Substitutions in an antibody Fv modelled against SecB

The target was the preprotein translocase subunit SecB from Bacteroidota.

Target sequence: MDKIGFTLDKINTEQFAIIESSFDDCNEEFGLEASLRFGVNSENKAVISFVKFQFEQNETPFLIIEASCEFTIDKNFWNNFSKKETIIIPKGFLAHLAMITTGTTRGILHSKTDNTKFNEFLLPTINISEMINEDGEFEK

Starting Fv, with VH and VL each numbered sequentially: VH: EVTLKESGPALVKPTQTLTLTCTFSGFSADRPGLALGWIRQPPGKALEWLANIWNSDRKYYNPSLKNRLTISKDTSKNQVVLTMTNMDPVDTATYYCARDLILSIDVWGQGTMVTVSS VL: DIQMTQSPSSLSASVGDRVTITCLASEDVNSVVAWYQQKPGKAPKLLIYAASRLQSGVPSRFSGSGSGTDYTLTISSLQPEDFATYYCQQNFYPYDTFGGGTKVEIK

Co-folded model of the target and the binder:
């Protein structure tokens, strides 16, 4: 089986916010919204994975974290993904990148909330592969 | 109805260990963002926070007293317990059980007076 | 260590007076500040949380304001039942920190 060669080259915290005014101590229930998105940087042969989590009450976020990971793809695999005007990336590979980015996002949230009472909110495990159903198509 | 009830008044001799029990009802201690804890107040003096134990079982202690304090909870009995070693007359105070949430301490017990004297 | 410096330590006022109590945090506490009222022989009672949010059942003459490190409790028209000791508290960091208290007495 062929393995796609890549390296993690950059991590960014895209968003972080504690919105105490949206938090209600009296409400025992809260929700978690997760979203994934991807981008490409054709000049660097890179795929950028974004993972965002929002803790919410009454559909209003009180804790937000979004991080991104930039992965440089081995030249041979990048060329195989490249078409004339688009880049098509297998869904299984995107899911793998998103799983790495999710772990990174969890660590950043834990660090950003350290020494605050909001450190009591942990990111749960989620099934990333069920969130990605199609190959990714990107314009160059 | 949310209630917190401390163990009755205690008379303790210097160097002895104090054990206080708080029995709570009307809420689940397992919800995220909830702690149970202890605050004390010497007669005529300010409030002094002692310890919290969170739903995650994480424990925090007043740094000036941490070597003398242990907090634990037993959710099957709806109890939180504070142990304080090597008691001294300056530790004479009213001891409150409290529910500590993310934004506030919203429920306080009525308090129990602990007197430390020979 | 977070310190909450509360002032004044005591004040005398008449019924109907406007009373202002201040609290200075040694670090930014993200507006997660609570105010408590305590009457002799009683447990403290929550008045204000998250700097400015009024606890249910607390009269509207109580208000809170502030951000960053500077916080204020205001009683717009002092009533006889308001003579008590008031405490500020930061609740943002896991090591709760109270101010030294402000005793409000009858003039």
């Amino acid at each position: 089986m062929d393995k796609i060669g890549f390296t993690l080259d950059k991590i960014n915290t895209e968003q972080f916010a504690i919105i105490e005014s949206s938090f209600d101590d009296c409400n025992e229930e809260f929700g978690l919204e997760a979203s994934l998105r991807f981008g490409v940087n054709s000049e660097n042969k890179a795929v950028i994975s974004f993972v965002k989590f929002q803790f919410e009450q009454n559909e209003t976020p009180f804790l937000i974290i979004e991080a991104s990971c930039e992965f440089t793809i081995d030249k041979n695999f990048w060329n195989n993904f490249s078409k004339k005007e688009t880049i098509i990336i297998p869904k299984g590979f995107l899911a793998h990148l998103a799983m790495i980015t999710t772990g990174t996002t969890r660590g950043i949230l834990h660090s950003k909330t350290d020494n605050t009472k909001f450190n009591e909110f942990l990111l749960p495990t989620i099934n990333i592969s069920e969130m990605i159903n199609e190959d990714g198509e990107f314009e160059k | 109805e949310v209630t917190l009830k401390e163990s009755g008044p205690a008379l303790v001799k210097p160097t002895q260990t104090l054990t206080l029990t708080c029995t709570f009802s009307g809420f689940s201690a397992d919800r995220p963002g909830l702690a149970l804890g202890w605050i004390r107040q010497p007669p005529g003096k300010a409030l002094e926070w002692l310890a919290n134990i969170w739903n995650s079982d994480r424990k925090y202690y007043n740094p000036s007293l941490k070597n003398r304090l242990t907090i634990s909870k037993d959710t099957s009995k709806n109890q939180v317990v504070l142990t304080m070693t090597n008691m001294d007359p300056v530790d004479t105070a009213t001891y409150y059980c409290a529910r500590d949430l993310i934004l506030s301490i919203d429920v306080w017990g009525q308090g129990t007076m602990v007197t430390v004297s020979s | 260590d977070i310190q909450m410096t509360q002032s004044p330590s005591s004040l005398s006022a008449s019924v109907g007076d406007r009373v202002t109590i201040t609290c200075l945090a040694s670090e930014d506490v993200n507006s997660v500040v609570a105010w408590y009222q305590q009457k002799p022989g009683k447990a403290p009672k929550l008045l204000i949380y998250a700097a400015s949010r009024l606890q249910s059942g607390v009269p509207s003459r109580f208000s809170g304001s502030g951000s960053g490190t500077d916080y204020t409790l205001t009683i717009s028209s002092l009533q006889p039942e308001d003579f008590a000791t008031y405490y500020c508290q930061q609740n943002f960091y896991p090591y709760d920190t109270f101010g030294g208290g402000t005793k409000v007495e009858i003039k």

All structures and changes in binding described here were computed, and none was tested by experiment.

The first mutant had arginine in place of VH Leu101, a CDR-H3 residue that lay against target Asp25. It scored below the starting design, which remained the template. The arginine could not be placed with confidence, so its contacts offered no explanation.

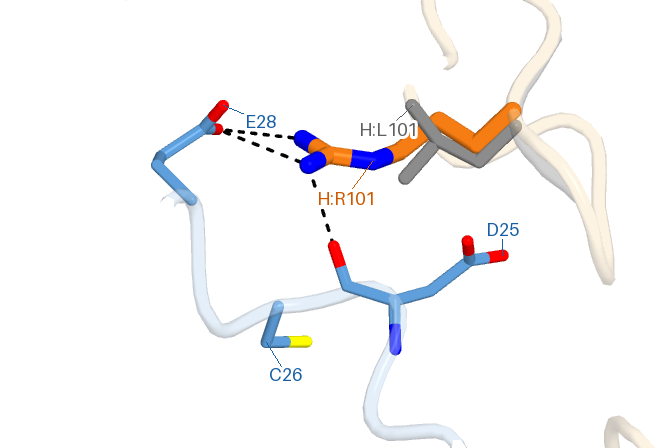
Arginine in place of VH Leu101 near target Asp25, Cys26 and Glu28, with the old side chain in gray, the new one in orange and target residues in blue. The close-ups each come from a single predicted structure, whose polar contacts are dashed; the discussion ignores those that don't recur across predictions.

The next mutant had valine in place of VL Pro94, which touched the target loop residues Asn115 and Thr116 from CDR-L3. The modelled interaction became much stronger, and this mutant became the template. Valine kept both contacts, reached target Lys117 and formed a backbone-to-backbone hydrogen bond with Asn115, while the neighboring VL Tyr93 gained contact with target Thr116. Proline has no backbone NH, so supplying that donor probably let the two loops pair more closely.

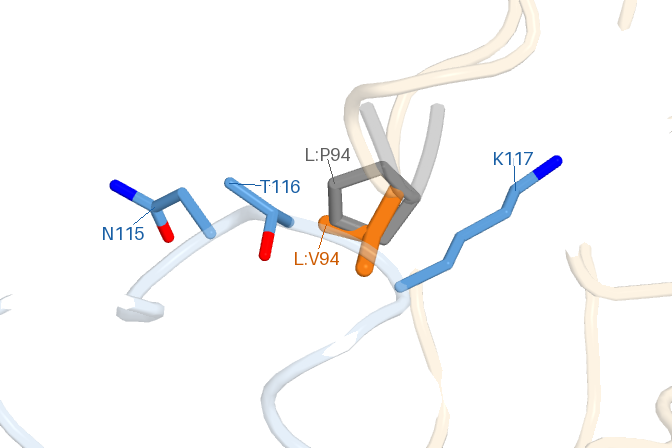
Valine in place of VL Pro94, with target Asn115, Thr116 and Lys117.

Lysine was then tried in place of VH Leu103 in CDR-H3. The leucine rested on target Phe23 and Asp25 and hydrogen-bonded to the latter through its backbone. The substitution was computed to be unfavorable and was dropped. Lysine preserved those contacts and added a salt bridge to target Glu20 and hydrogen bonds to the backbone of Glu20 and Phe23. However, VL Asn30 and VL Arg53 lost their hydrogen bonds to these same two residues, suggesting that lysine competed for partners that were already satisfied.

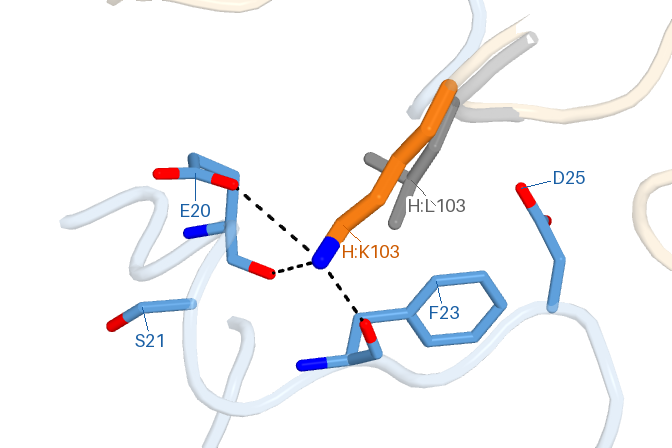
Lysine in place of VH Leu103, with target Glu20, Ser21, Phe23 and Asp25.

Threonine was placed at VH Ser104, a CDR-H3 residue that only grazed target Asp25. The mutant scored about level with the template and was not kept. Threonine made equally marginal contact, so its extra methyl group apparently had little to engage.

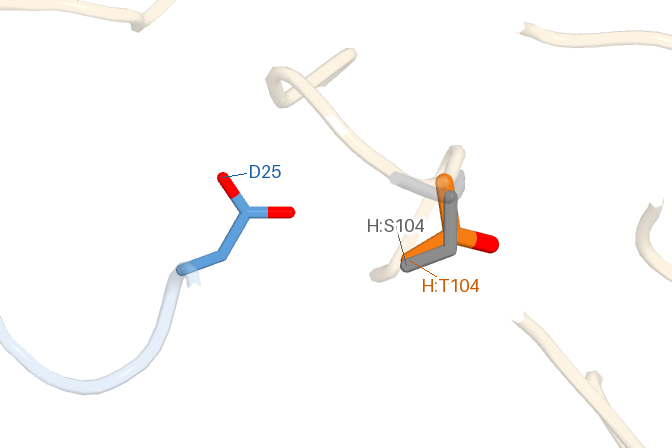
Threonine in place of VH Ser104, with target Asp25.

Another mutant carried asparagine in place of VL Asp96, which formed a salt bridge from CDR-L3 to target Lys117. Predicted binding was essentially unchanged, and the aspartate stayed. Asparagine hydrogen-bonded to the same lysine. A neutral partner may have sufficed because VH Asp100 also offered that lysine a negative charge.

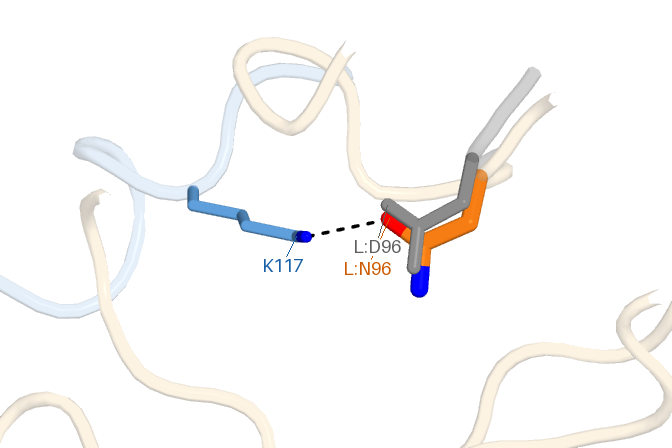
Asparagine in place of VL Asp96, with target Lys117.

In CDR-H2, asparagine was introduced in place of VH Arg58, which made a hydrogen bond to Asn119 and a salt bridge to Glu120 in a target helix. By the model, the mutant was about as likely to bind as the template, which was retained. Asparagine made only a hydrogen bond to target Glu120, suggesting that the charge pair brought little net benefit.

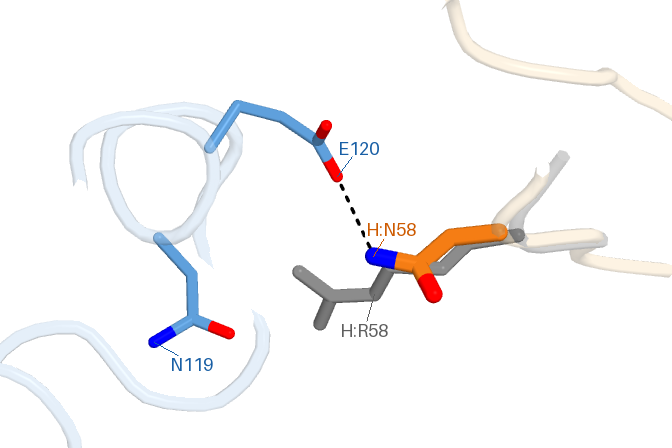
Asparagine in place of VH Arg58, with target Asn119 and Glu120.

Serine in place of VH Arg58 followed, altering the same contacts with target Asn119 and Glu120. The substitution was computed to be roughly neutral and was not adopted. Serine scarcely reached Glu120, so even a hydrogen bond seemed dispensable here, perhaps because water could satisfy these polar groups about as well.

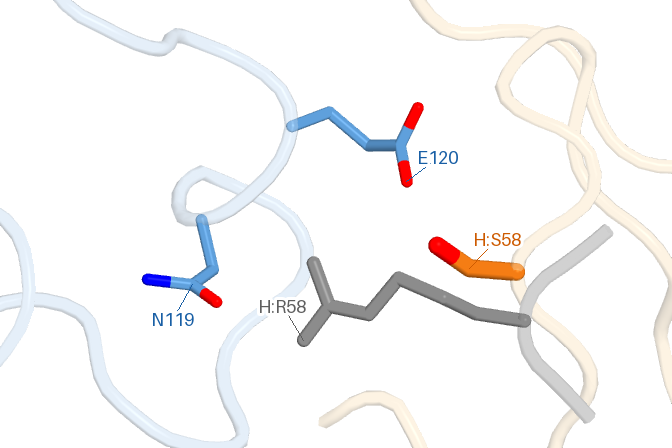
Serine in place of VH Arg58, with target Asn119 and Glu120.

In CDR-H1, leucine was tried in place of VH Gly33, which had no consistent contact with the target. This mutant was expected to be a stronger binder and became the template, with VL Val94 carried forward. Leucine settled against target Phe23, Phe30, Glu120 and Phe121. The gain probably came from covering the nonpolar surface of the phenylalanines, which glycine had no side chain to reach.

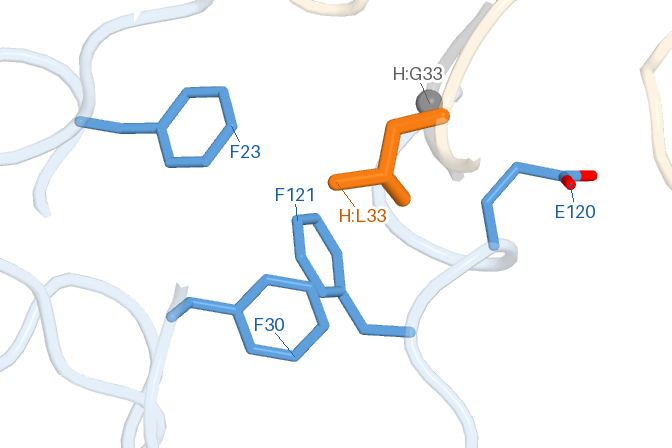
Leucine in place of VH Gly33, with target Phe23, Phe30, Glu120 and Phe121.

On this template, alanine was put in place of VH Ser104, still at the fringe of target Asp25. The modelled interaction hardly changed, and serine was retained. Alanine also just brushed Asp25. Together with the threonine result, this implied that the hydroxyl contributed little.

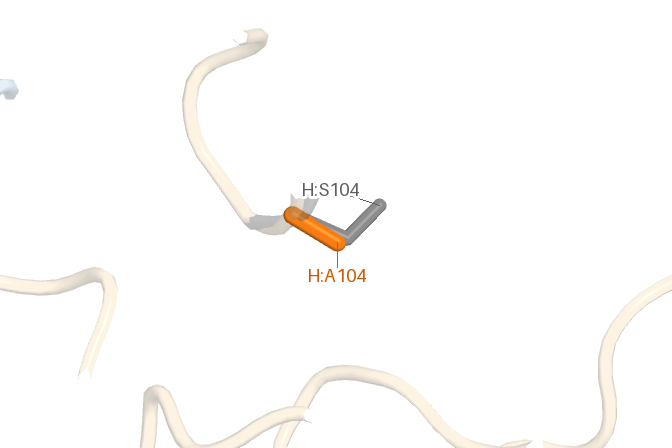
Alanine in place of VH Ser104, with no target residue near enough to be drawn.

The next substitution was serine in place of VL Tyr93, which leaned on target Asn115 and Thr116 from CDR-L3. The mutant scored on a par with the template and was set aside. Serine gave up that packing but hydrogen-bonded to the backbone of Asn115, and the two effects may have offset each other.

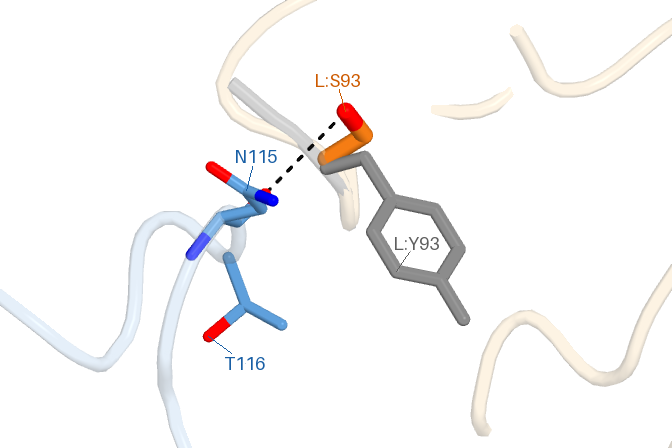
Serine in place of VL Tyr93, with target Asn115 and Thr116.

Asparagine in place of VL Asp96, a salt-bridge partner of target Lys117, was tested again, now alongside VH Leu33. The computed effect was once more negligible, and the template stood. A hydrogen bond again replaced the salt bridge, supporting the inference that this position did not need a charge.

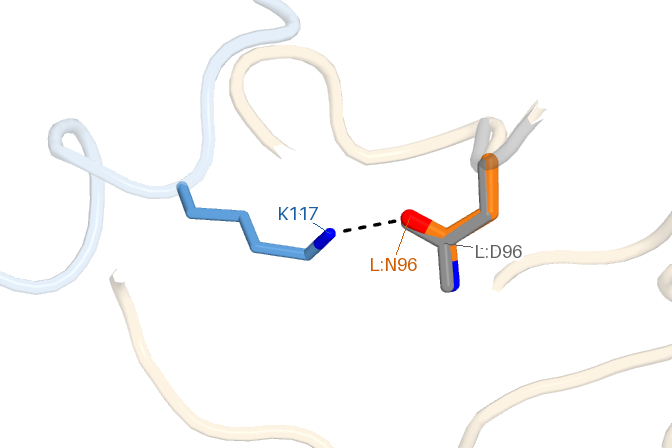
Asparagine in place of VL Asp96, beside target Lys117.

Phenylalanine was then introduced in place of VH Leu101, which contacted target Asp25. The modelled interaction became much weaker, and leucine was kept. The ring still touched Asp25, but the hydrogen bonds from VH Arg31 and the VH Ile102 backbone to that residue disappeared, as did the packing of VL Asn30 against target Ile18. VH Pro32 gained contact with target Phe30, and VL Arg53 gained a hydrogen bond to the backbone of target Ser21. The bulkier side chain probably shifted the fit around Asp25 at a cost these gains could not repay.

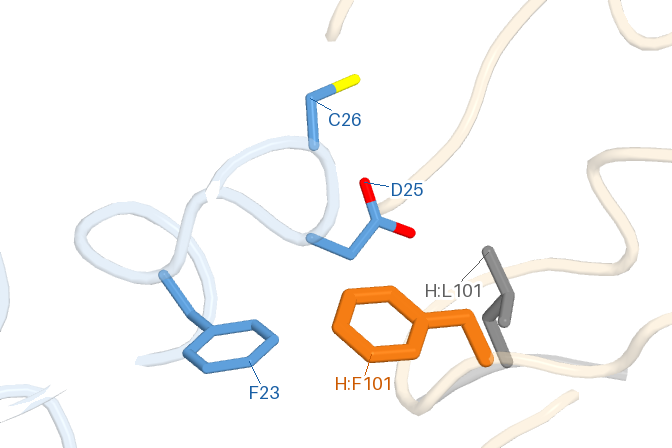
Phenylalanine in place of VH Leu101, with target Phe23, Asp25 and Cys26.

Lysine in place of VH Leu103, which lay against target Phe23 and Asp25, was also repeated on the newer template. By the model, this mutant was less likely to bind, and it was discarded. Lysine held on to Asp25 and again formed the salt bridge to target Glu20 and the bonds to the target backbone, but no longer packed against Phe23. VH Ile102 lost target Phe121 and VL Asn30 lost target Ile18, although VH Arg58 gained packing with target Asn119 and VL Arg53 bonded to the backbone of target Ser21. On both templates, the new charge pair appeared to come at the expense of neighboring contacts.

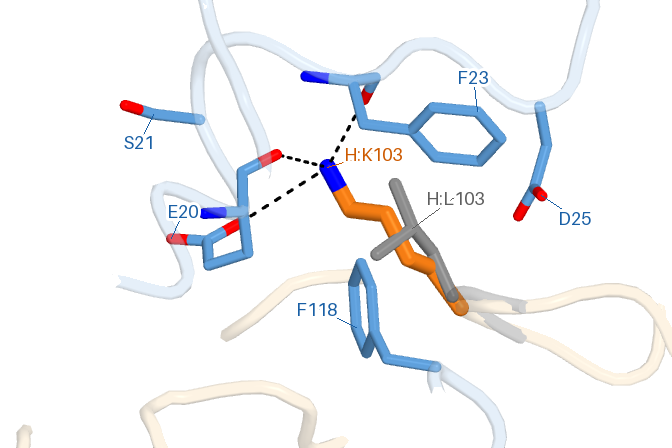
Lysine in place of VH Leu103, with target Glu20, Ser21, Phe23, Asp25 and Phe118.

Histidine was tried in place of VH Arg31, a CDR-H1 residue that hydrogen-bonded to the backbone of target Asp25 and lay against target Glu28 in a salt bridge. The mutant was expected to bind about as well as the template and was not adopted. Histidine kept only the packing against Glu28, suggesting that the arginine's polar contacts added little overall.

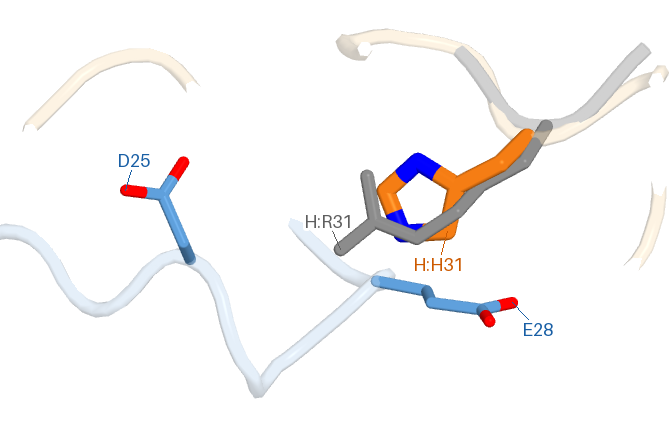
Histidine in place of VH Arg31, with target Asp25 and Glu28.

The best design combined valine in place of VL Pro94 with leucine in place of VH Gly33. It scored far above the starting design, and its interface was predicted with confidence.

Final Fv: VH: EVTLKESGPALVKPTQTLTLTCTFSGFSADRPLLALGWIRQPPGKALEWLANIWNSDRKYYNPSLKNRLTISKDTSKNQVVLTMTNMDPVDTATYYCARDLILSIDVWGQGTMVTVSS VL: DIQMTQSPSSLSASVGDRVTITCLASEDVNSVVAWYQQKPGKAPKLLIYAASRLQSGVPSRFSGSGSGTDYTLTISSLQPEDFATYYCQQNFYVYDTFGGGTKVEIK

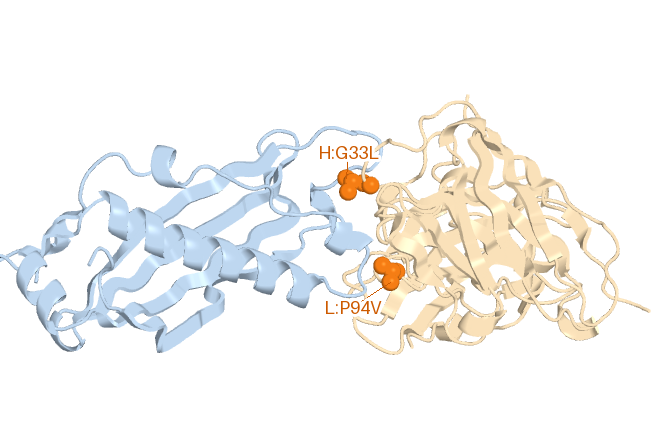
The final complex, with the target in pale blue, the Fv in pale orange and the side chains of VH Leu33 and VL Val94 as orange spheres.

Overall, the predictions favored backbone pairing with the target loop at Asn115 and nonpolar cover for target Phe23, Phe30 and Phe121. These called for a residue with a free backbone NH, such as valine, at VL position 94 and an aliphatic side chain, such as leucine, at VH position 33. Leucine was also preferred at VH positions 101 and 103, beside target Asp25. VH Trp54, Asp100 and Ile102 and VL Asn91 and Phe92 surrounded target Lys117 in the model, but were never varied. VH positions 31, 58 and 104 and VL positions 93 and 96 tolerated the individual substitutions tried, even when a salt bridge was lost. The predictions argued against proline at VL position 94, glycine at VH position 33, the larger arginine or phenylalanine at VH position 101, and lysine at VH position 103.